User: The target is small ribosomal subunit protein uS9: MAENQNYGTGRRKSSSARVFIKPGSGKIVINQRELDVYFGRETSRMIVRQPLELVELTDKLDLYVTVKGGGISGQAGAIRHGITRALIEYDETLRPALRAAGFVTRDARRVERKKIGLHKARRRPQYSKR
My starting antibody Fv is: VH: QVQLQESGPGLVKPSETLSLTCTVSGFSVSNAQLHWVRQAPGKGLEWLGVINPLEITIYNTPFTSRLTISVDTSKNQFSLKLSSVTAADTAVYYCAREDNLYISHWGQGTLVTVSS VL: EIVLTQSPDFQSVTPKEKVTITCRASQSVYKNLHWYQQKPDQSPKLLIKHATTLDSGIPSRFSGSGSGTDFTLTINSLEAEDAATYYCQQSDRFPLTFGQGTKLEIK

The predicted pose of the binder on its target:
């Protein structure tokens, strides 16, 4: 148990993310900045946290994330996808919940399943029209 | 200014351990993904491995049994150890910093010769 | 492992000419393909990141294009200082890999 390979890659449209995870205190660093500094929008921060909150590991893991390409929403989606794949490498028993929430696949054609809070991933937040 | 500088012995005997240190400035080793890359004389670039701020390492396949990359946060350095060297390990060794999935900054490189 | 194949291996060129160097990946790397310039006895220098974006301070005569498996570095009007070896590198997945290099010399 000296070494875990706890990383995952994620993609959303033109965005690519690489996510490393390790047991820790809940610190999330993206492109050398803290989550709250990197993503000014609360909705993007929520998207990033979703897989961690789903499996109740938010305060148990430290994350190091590198992301590029696309816009803010594409990057947040790529990171969520990468976190999900890293979590599955970390603990395979998390796969059923993460798959049921729709976080495992990047492909929209597979979004037919009932999900915890995410089956409406294609809806736009109402206040973003403003 | 982001800067990286390799240091270590320029000559290593066969079967011994090649040991290099990269001293960085302008950023903390605890905040970046840090790479080692080498180049044999007259040859191309060969990626050796990476260490990230969580101290997770990934090594290129031929080196998994011989290569160790580690960090020393108190000295703002990271290091390479390559055990059981042969003449095939003679190369210029570069340390490098990654940004946003590309290598953004390179050290000057240091030549290490493996010779009796 | 993703193999990057550059073409040509070597090219002797006249100043002011347009130069095109290609890089072909054995699998899609999307836009996670980068170009480096290495002059004799120097470390590599980043030219183009993410297939198409010039790094800060790089002359506009350099450009990059492509995505997926086929990528091109173009030097629109070659300058004498551009004599160097050029490498493509993919960062889509580990292990990171480089192309074999393309050496440009001035006639």
């Amino acid at each position: 148990m000296a070494e875990n390979q706890n990383y995952g890659t994620g993609r959303r449209k033109s965005s690519s993310a690489r996510v490393f995870i390790k047991p820790g205190s809940g610190k999330i660093v993206i492109n050398q900045r803290e989550l709250d500094v990197y993503f000014g929008r609360e909705t993007s921060r929520m998207i990033v946290r979703q897989p961690l909150e789903l499996v109740e590991l938010t305060d148990k893991l430290d994350l190091y994330v590198t992301v590029k390409g696309g816009g803010i929403s594409g990057q947040a989606g790529a990171i969520r996808h990468g976190i999900t794949r890293a979590l599955i490498e970390y603990d395979e028993t998390l796969r059923p919940a993460l798959r049921a929430a729709g976080f495992v696949t990047r492909d929209a054609r597979r979004v037919e399943r009932k999900k915890i809070g995410l089956h409406k991933a294609r809806r736009r937040p109402q206040y973003s029209k403003r | 200014q982001v800067q990286l500088q390799e240091s270590g012995p320029g000559l290593v005997k066969p079967s011994e351990t090649l040991s290099l240190t990269c001293t960085v400035s302008g950023f903390s080793v605890s905040n970046a993904q840090l790479h080692w890359v080498r180049q044999a004389p007259g040859k191309g670039l060969e990626w050796l491995g990476v260490i990230n701020p969580l101290e997770i390492t990934i090594y290129n396949t031929p080196f998994t049994s011989r290569l160790t990359i580690s960090v020393d946060t108190s000295k703002n350095q990271f290091s390479l150890k390559l055990s059981s060297v042969t003449a095939a390990d003679t190369a210029v060794y570069y340390c490098a910093r990654e940004d946003n999935l590309y290598i953004s900054h390179w050290g000057q490189g240091t030549l290490v010769t493996v010779s009796s | 492992e993703i193999v990057l194949t550059q073409s040509p291996d070597f090219q002797s060129v006249t100043p002011k000419e347009k130069v095109t160097i290609t890089c072909r990946a054995s699998q899609s790397v999307y836009k996670n393909l980068h170009w480096y310039q290495q002059k004799p006895d120097q470390s590599p220098k980043l030219l183009i990141k993410h297939a198409t974006t010039l790094d800060s301070g790089i002359p506009s005569r350099f450009s990059g294009s492509g995505s997926g498996t086929d990528f091109t570095l173009t030097i629109n009007s070659l300058e004498a200082e551009d004599a160097a070896t050029y490498y493509c590198q993919q960062s889509d997945r580990f292990p990171l890999t480089f192309g074999q290099g393309t050496k440009l010399e001035i006639k």
Where does it sit?

Reply: It covers the target's strands around Arg18, Phe20, Tyr64, Thr66 and Lys68. HC and LC mark the antibody's heavy and light chains, each numbered sequentially; unlabelled residues belong to the target. All structures and binding outcomes here are computational estimates, not measurements.

User: HC p.Asp99Glu: good idea or bad idea for binding?

Reply: Neither, really; predicted binding holds steady. The longer acid in CDR-H3 loses the hydrogen bond to Gln32, and LC Asn32 loses its bond to Ser16, suggesting neither is essential. The start remains the current lead.

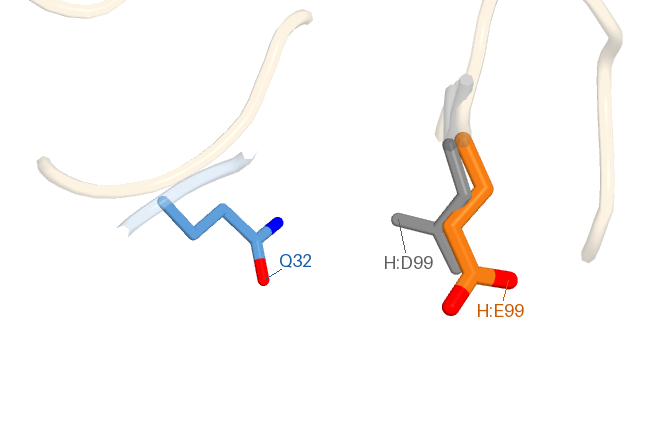
HC p.Asp99Glu beside Gln32, with the old side chain gray, the new one orange and target residues blue. These views use one predicted model apiece and draw its polar contacts as dashes; the discussion ignores those that don't recur across predictions.

User: Imagine the current lead with only HC p.Gln33Asp changed. How would affinity compare?

Reply: Predicted affinity is higher. In CDR-H1, glutamine rests against Tyr64 and hydrogen-bonds to Thr66. Aspartate still touches Tyr64, hydrogen-bonds to it instead and forms a salt bridge with Arg18, while HC Asn52 also reaches Tyr64. A short acid probably suits this spot between a hydroxyl and a positive charge. This becomes the current lead.

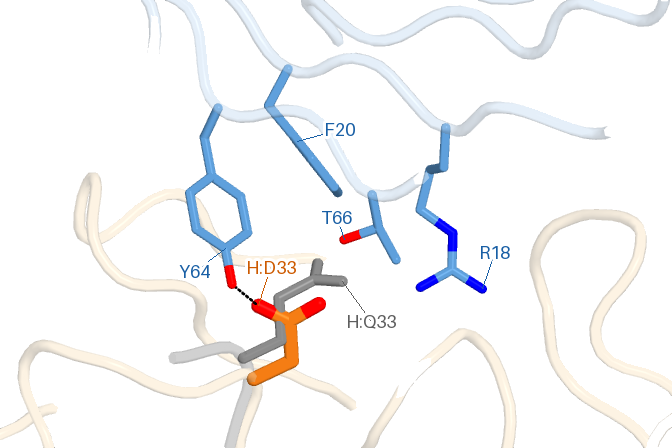
HC p.Gln33Asp with target Arg18, Phe20, Tyr64 and Thr66.

User: Should I expect LC p.Phe94Gln to leave binding intact, or change it?

Reply: Expect a change, much for the worse. The CDR-L3 phenylalanine lies against Tyr7, Arg18 and Phe20; with glutamine, the antibody has no reliable placement. A flexible amide probably cannot replace a ring on this largely aromatic patch.

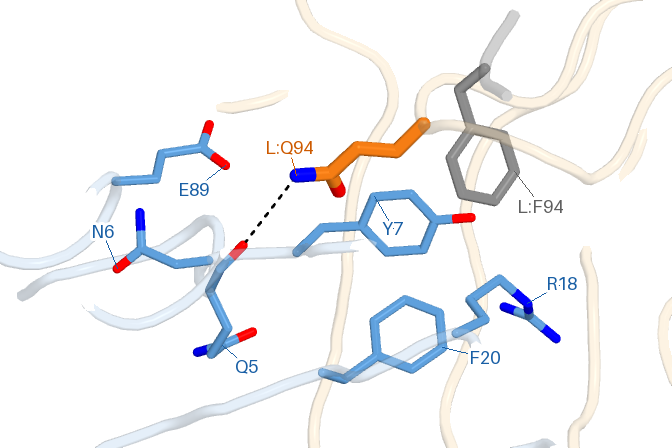
LC p.Phe94Gln with target residues including Tyr7, Arg18 and Phe20.

User: Is it correct that HC p.Asn31Pro outperforms the current lead?

Reply: No, predicted performance is on par. This CDR-H1 position hydrogen-bonds to Gln32 through its backbone, and proline preserves that bond, which may explain the tolerance. The swap is not kept.

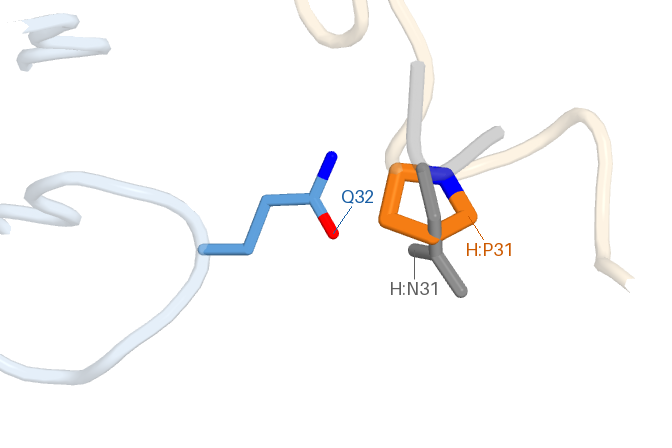
HC p.Asn31Pro beside target Gln32.

User: Does the LC p.Phe94Asp variant show enhanced affinity?

Reply: No, predicted affinity is greatly diminished. The ring that meets Tyr7, Arg18 and Phe20 is gone, and no dependable pose emerges. Even with Arg18 nearby, an acid fails as glutamine does, suggesting that this position needs nonpolar bulk.

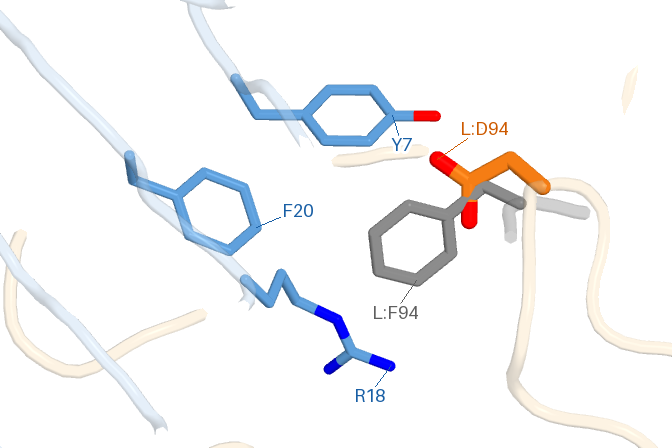
LC p.Phe94Asp laid onto the earlier pose, with target Tyr7, Arg18 and Phe20.

User: Tag HC p.Asn52Glu + HC p.Leu54Phe as better, worse or tie.

Reply: Worse, by a wide predicted margin. In the lead's CDR-H2, HC Asn52 touches Phe20 and Tyr64, while HC Leu54 nestles among Phe20, Lys22, Asp62 and Tyr64, its backbone bonding to Lys22. The variant cannot be placed with confidence. Added charge or bulk may spoil the fit, but neither swap is isolated.

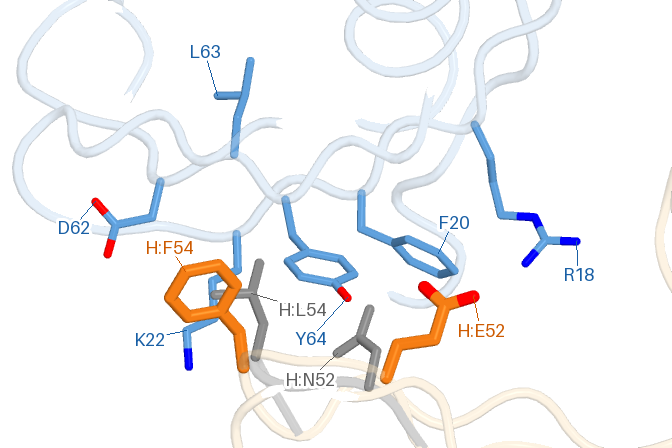
HC p.Asn52Glu + HC p.Leu54Phe laid onto the earlier pose, near target Phe20, Lys22, Asp62 and Tyr64.

User: HC p.Asn52Gly + HC p.Pro53Arg: good idea or bad?

Reply: Bad, by the prediction; binding drops sharply. Both original residues lean on Tyr64, HC Asn52 also on Phe20, and the variant's pose is uncertain. Adding glycine while removing proline may loosen CDR-H2, or arginine may simply not fit.

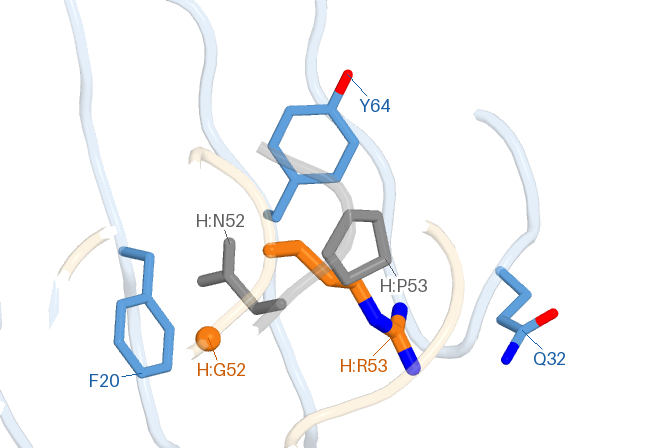
HC p.Asn52Gly + HC p.Pro53Arg with target Phe20, Gln32 and Tyr64.

User: Suppose the only difference is HC p.Asn100Ser. How does affinity compare?

Reply: Modelled affinity is roughly unchanged. The CDR-H3 asparagine only grazes Asn31, Thr66, Val67 and Lys68 on the target, and serine grazes Thr66 and Lys68, so there seems little to lose. The current lead stays.

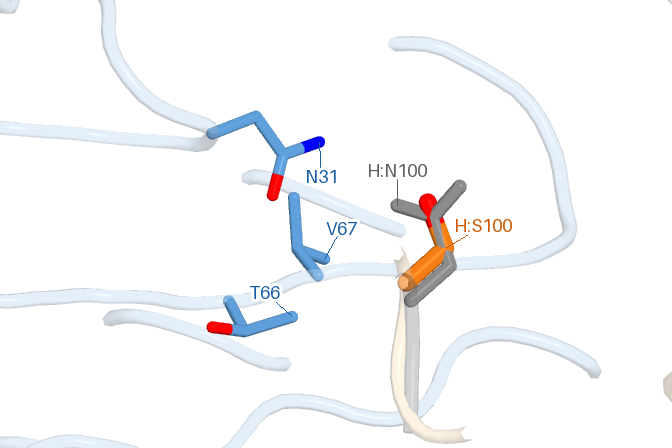
HC p.Asn100Ser with target Asn31, Thr66 and Val67.

User: Would HC p.Glu98Arg + LC p.Tyr30Ser leave binding intact?

Reply: No, computed binding is far worse. The swaps remove a CDR-H3 salt bridge to Arg18 and a CDR-L1 ring resting on Arg11, leaving no trustworthy pose. Arginine facing Arg18 plausibly causes repulsion, though the paired swap prevents assigning blame.

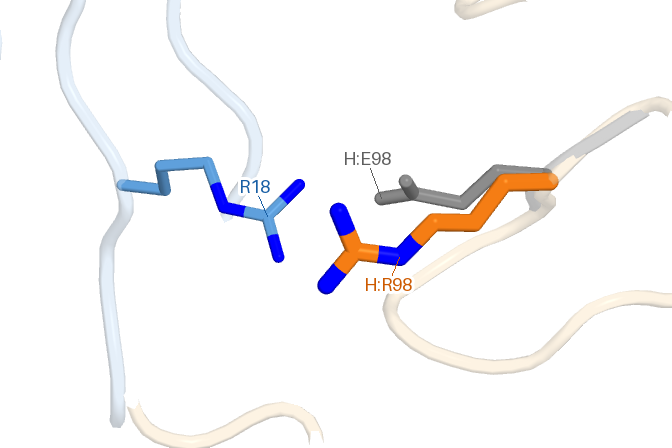
HC p.Glu98Arg laid onto the earlier pose, beside target Arg18.

User: Is it fair to say LC p.His50Gln + LC p.Leu96Gln beats the current lead?

Reply: No, they are predicted to be level. Glutamine takes over histidine's CDR-L2 contact with Lys68, and in CDR-L3 glutamine brushes Arg18 as lightly as leucine does. Both positions appear to tolerate an amide, but neither swap is kept.

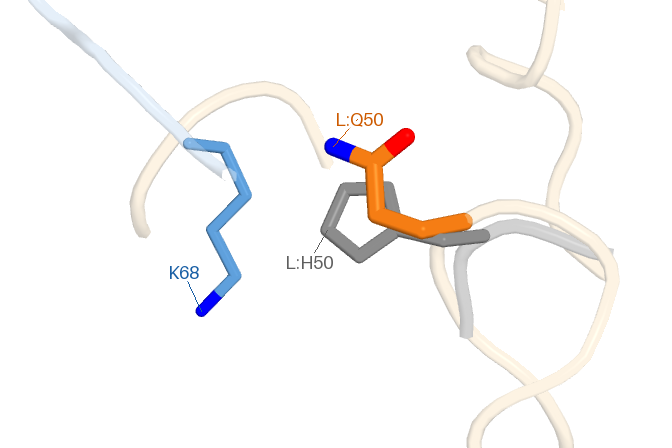
LC p.His50Gln beside target Lys68.

User: Does HC p.Ala32Thr + LC p.Lys31Asp enhance affinity?

Reply: Yes, predicted affinity is enhanced. HC position 32 only skims target Gln32 and Tyr64 either way. In CDR-L1, a lysine without a steady partner becomes an aspartate forming a salt bridge with Lys68. HC Leu101 now meets Lys68 too, and LC Asn32 moves its hydrogen bond there from Ser16. Charge matching is the likely explanation, although neither swap is tested alone. Both enter the current lead.

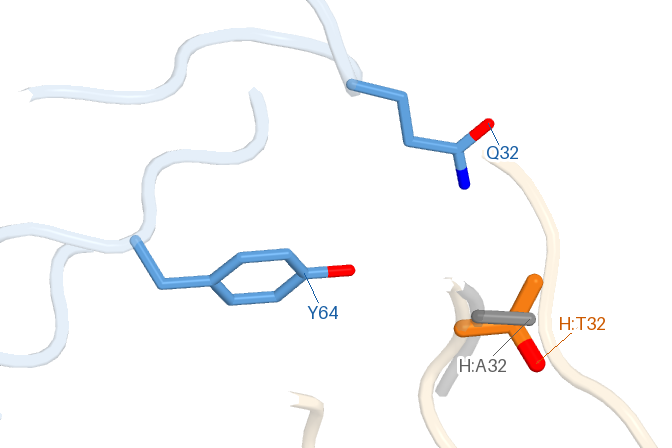
HC p.Ala32Thr with target Gln32 and Tyr64.

User: Better, worse or tie for LC p.Tyr30Thr?

Reply: A predicted tie. The smaller threonine scarcely reaches Arg11, where tyrosine rests. HC Asp33 loses its Arg18 salt bridge, while HC Tyr59 gains contact with Met1. The ring seems dispensable, or the changes offset each other. The lead keeps tyrosine.

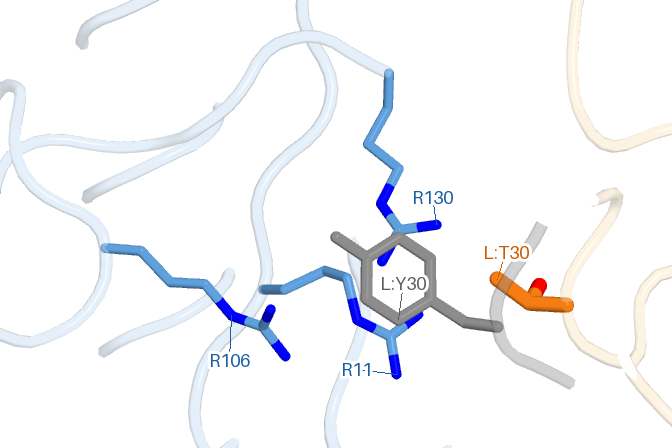
LC p.Tyr30Thr with target Arg11, Arg106 and Arg130.

User: Is HC p.Pro53Trp + LC p.Asn32Asp a good idea or a bad one?

Reply: Bad; predicted binding falls steeply. The pose shifts: tryptophan meets Thr66 rather than proline's partner Tyr64, and LC position 32 trades its Lys68 hydrogen bond for one to Thr9 and salt bridges with Arg11 and Arg85. HC Asp33 and HC Asn52 also leave Tyr64. The new contacts apparently cannot make up for the original arrangement.

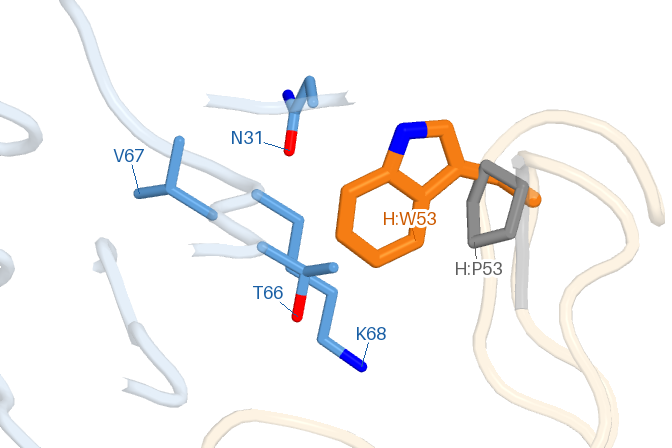
HC p.Pro53Trp, with the old binder laid onto the new pose, near target Asn31, Thr66, Val67 and Lys68.

User: Picture the current lead with just HC p.Leu101Trp. How would its affinity compare?

Reply: It is modelled as higher. The CDR-H3 leucine touches Arg18, Thr66 and Lys68; tryptophan spreads over Ser16, Ala17, Arg18 and Lys68 and hydrogen-bonds to Thr66. Its broad ring and NH donor probably outweigh the loss of HC Asp33's Arg18 salt bridge and HC Asn52's Phe20 contact. This becomes the current lead.

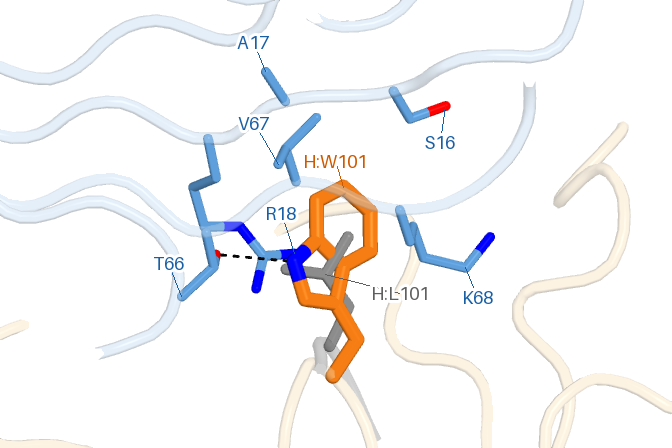
HC p.Leu101Trp with target Ser16, Ala17, Arg18, Thr66, Val67 and Lys68.

User: Should HC p.Asp33Asn + LC p.Tyr30Asn preserve binding or change it?

Reply: Change it, with a large predicted loss. HC Asn33 lacks aspartate's hydrogen bond to Tyr64 and hardly touches the ring. LC Asn30 still contacts Arg11, and HC Asn52 regains Phe20. Since LC position 30 tolerates threonine, losing the acid is the likelier cause, though unproven.

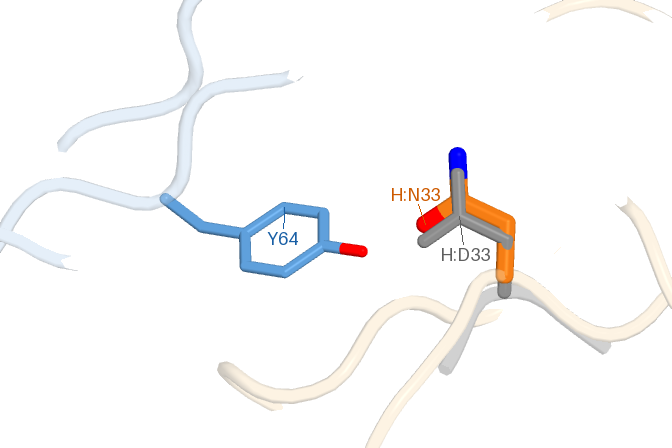
HC p.Asp33Asn beside target Tyr64.

User: Which design comes out best overall?

Reply: The variant carrying HC p.Ala32Thr + HC p.Gln33Asp + HC p.Leu101Trp + LC p.Lys31Asp, which has a confidently modelled interface and is predicted to bind far better than the start.

Its sequence is: VH: QVQLQESGPGLVKPSETLSLTCTVSGFSVSNTDLHWVRQAPGKGLEWLGVINPLEITIYNTPFTSRLTISVDTSKNQFSLKLSSVTAADTAVYYCAREDNWYISHWGQGTLVTVSS VL: EIVLTQSPDFQSVTPKEKVTITCRASQSVYDNLHWYQQKPDQSPKLLIKHATTLDSGIPSRFSGSGSGTDFTLTINSLEAEDAATYYCQQSDRFPLTFGQGTKLEIK

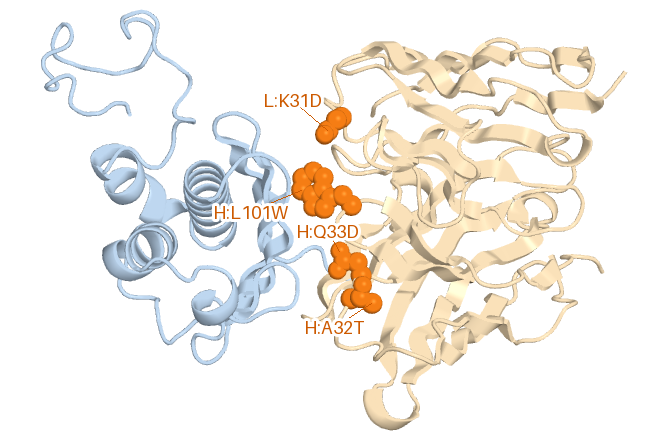
The final complex, target pale blue and binder pale orange, with side chains that differ from the start as orange spheres.

User: What does this target want from a binder?

Reply: The predictions favor aromatic bulk on the strands: LC Phe94 against Tyr7, Arg18 and Phe20, and HC Trp101 between Arg18 and Lys68. They favor short acids at HC position 33, bonding to Tyr64, and probably LC position 31, pairing with Lys68. HC Asn52, HC Pro53 and HC Leu54 together cover Tyr64 and Phe20 and seem best retained, as does HC Glu98, though that evidence comes from paired swaps.

They disfavor polar replacements for LC Phe94 and, less certainly, a bulkier or looser CDR-H2, a positive charge facing Arg18, or a neutral amide at HC position 33. HC positions 31, 99 and 100 and LC positions 30, 50 and 96 each tolerate a swap without predicted gain.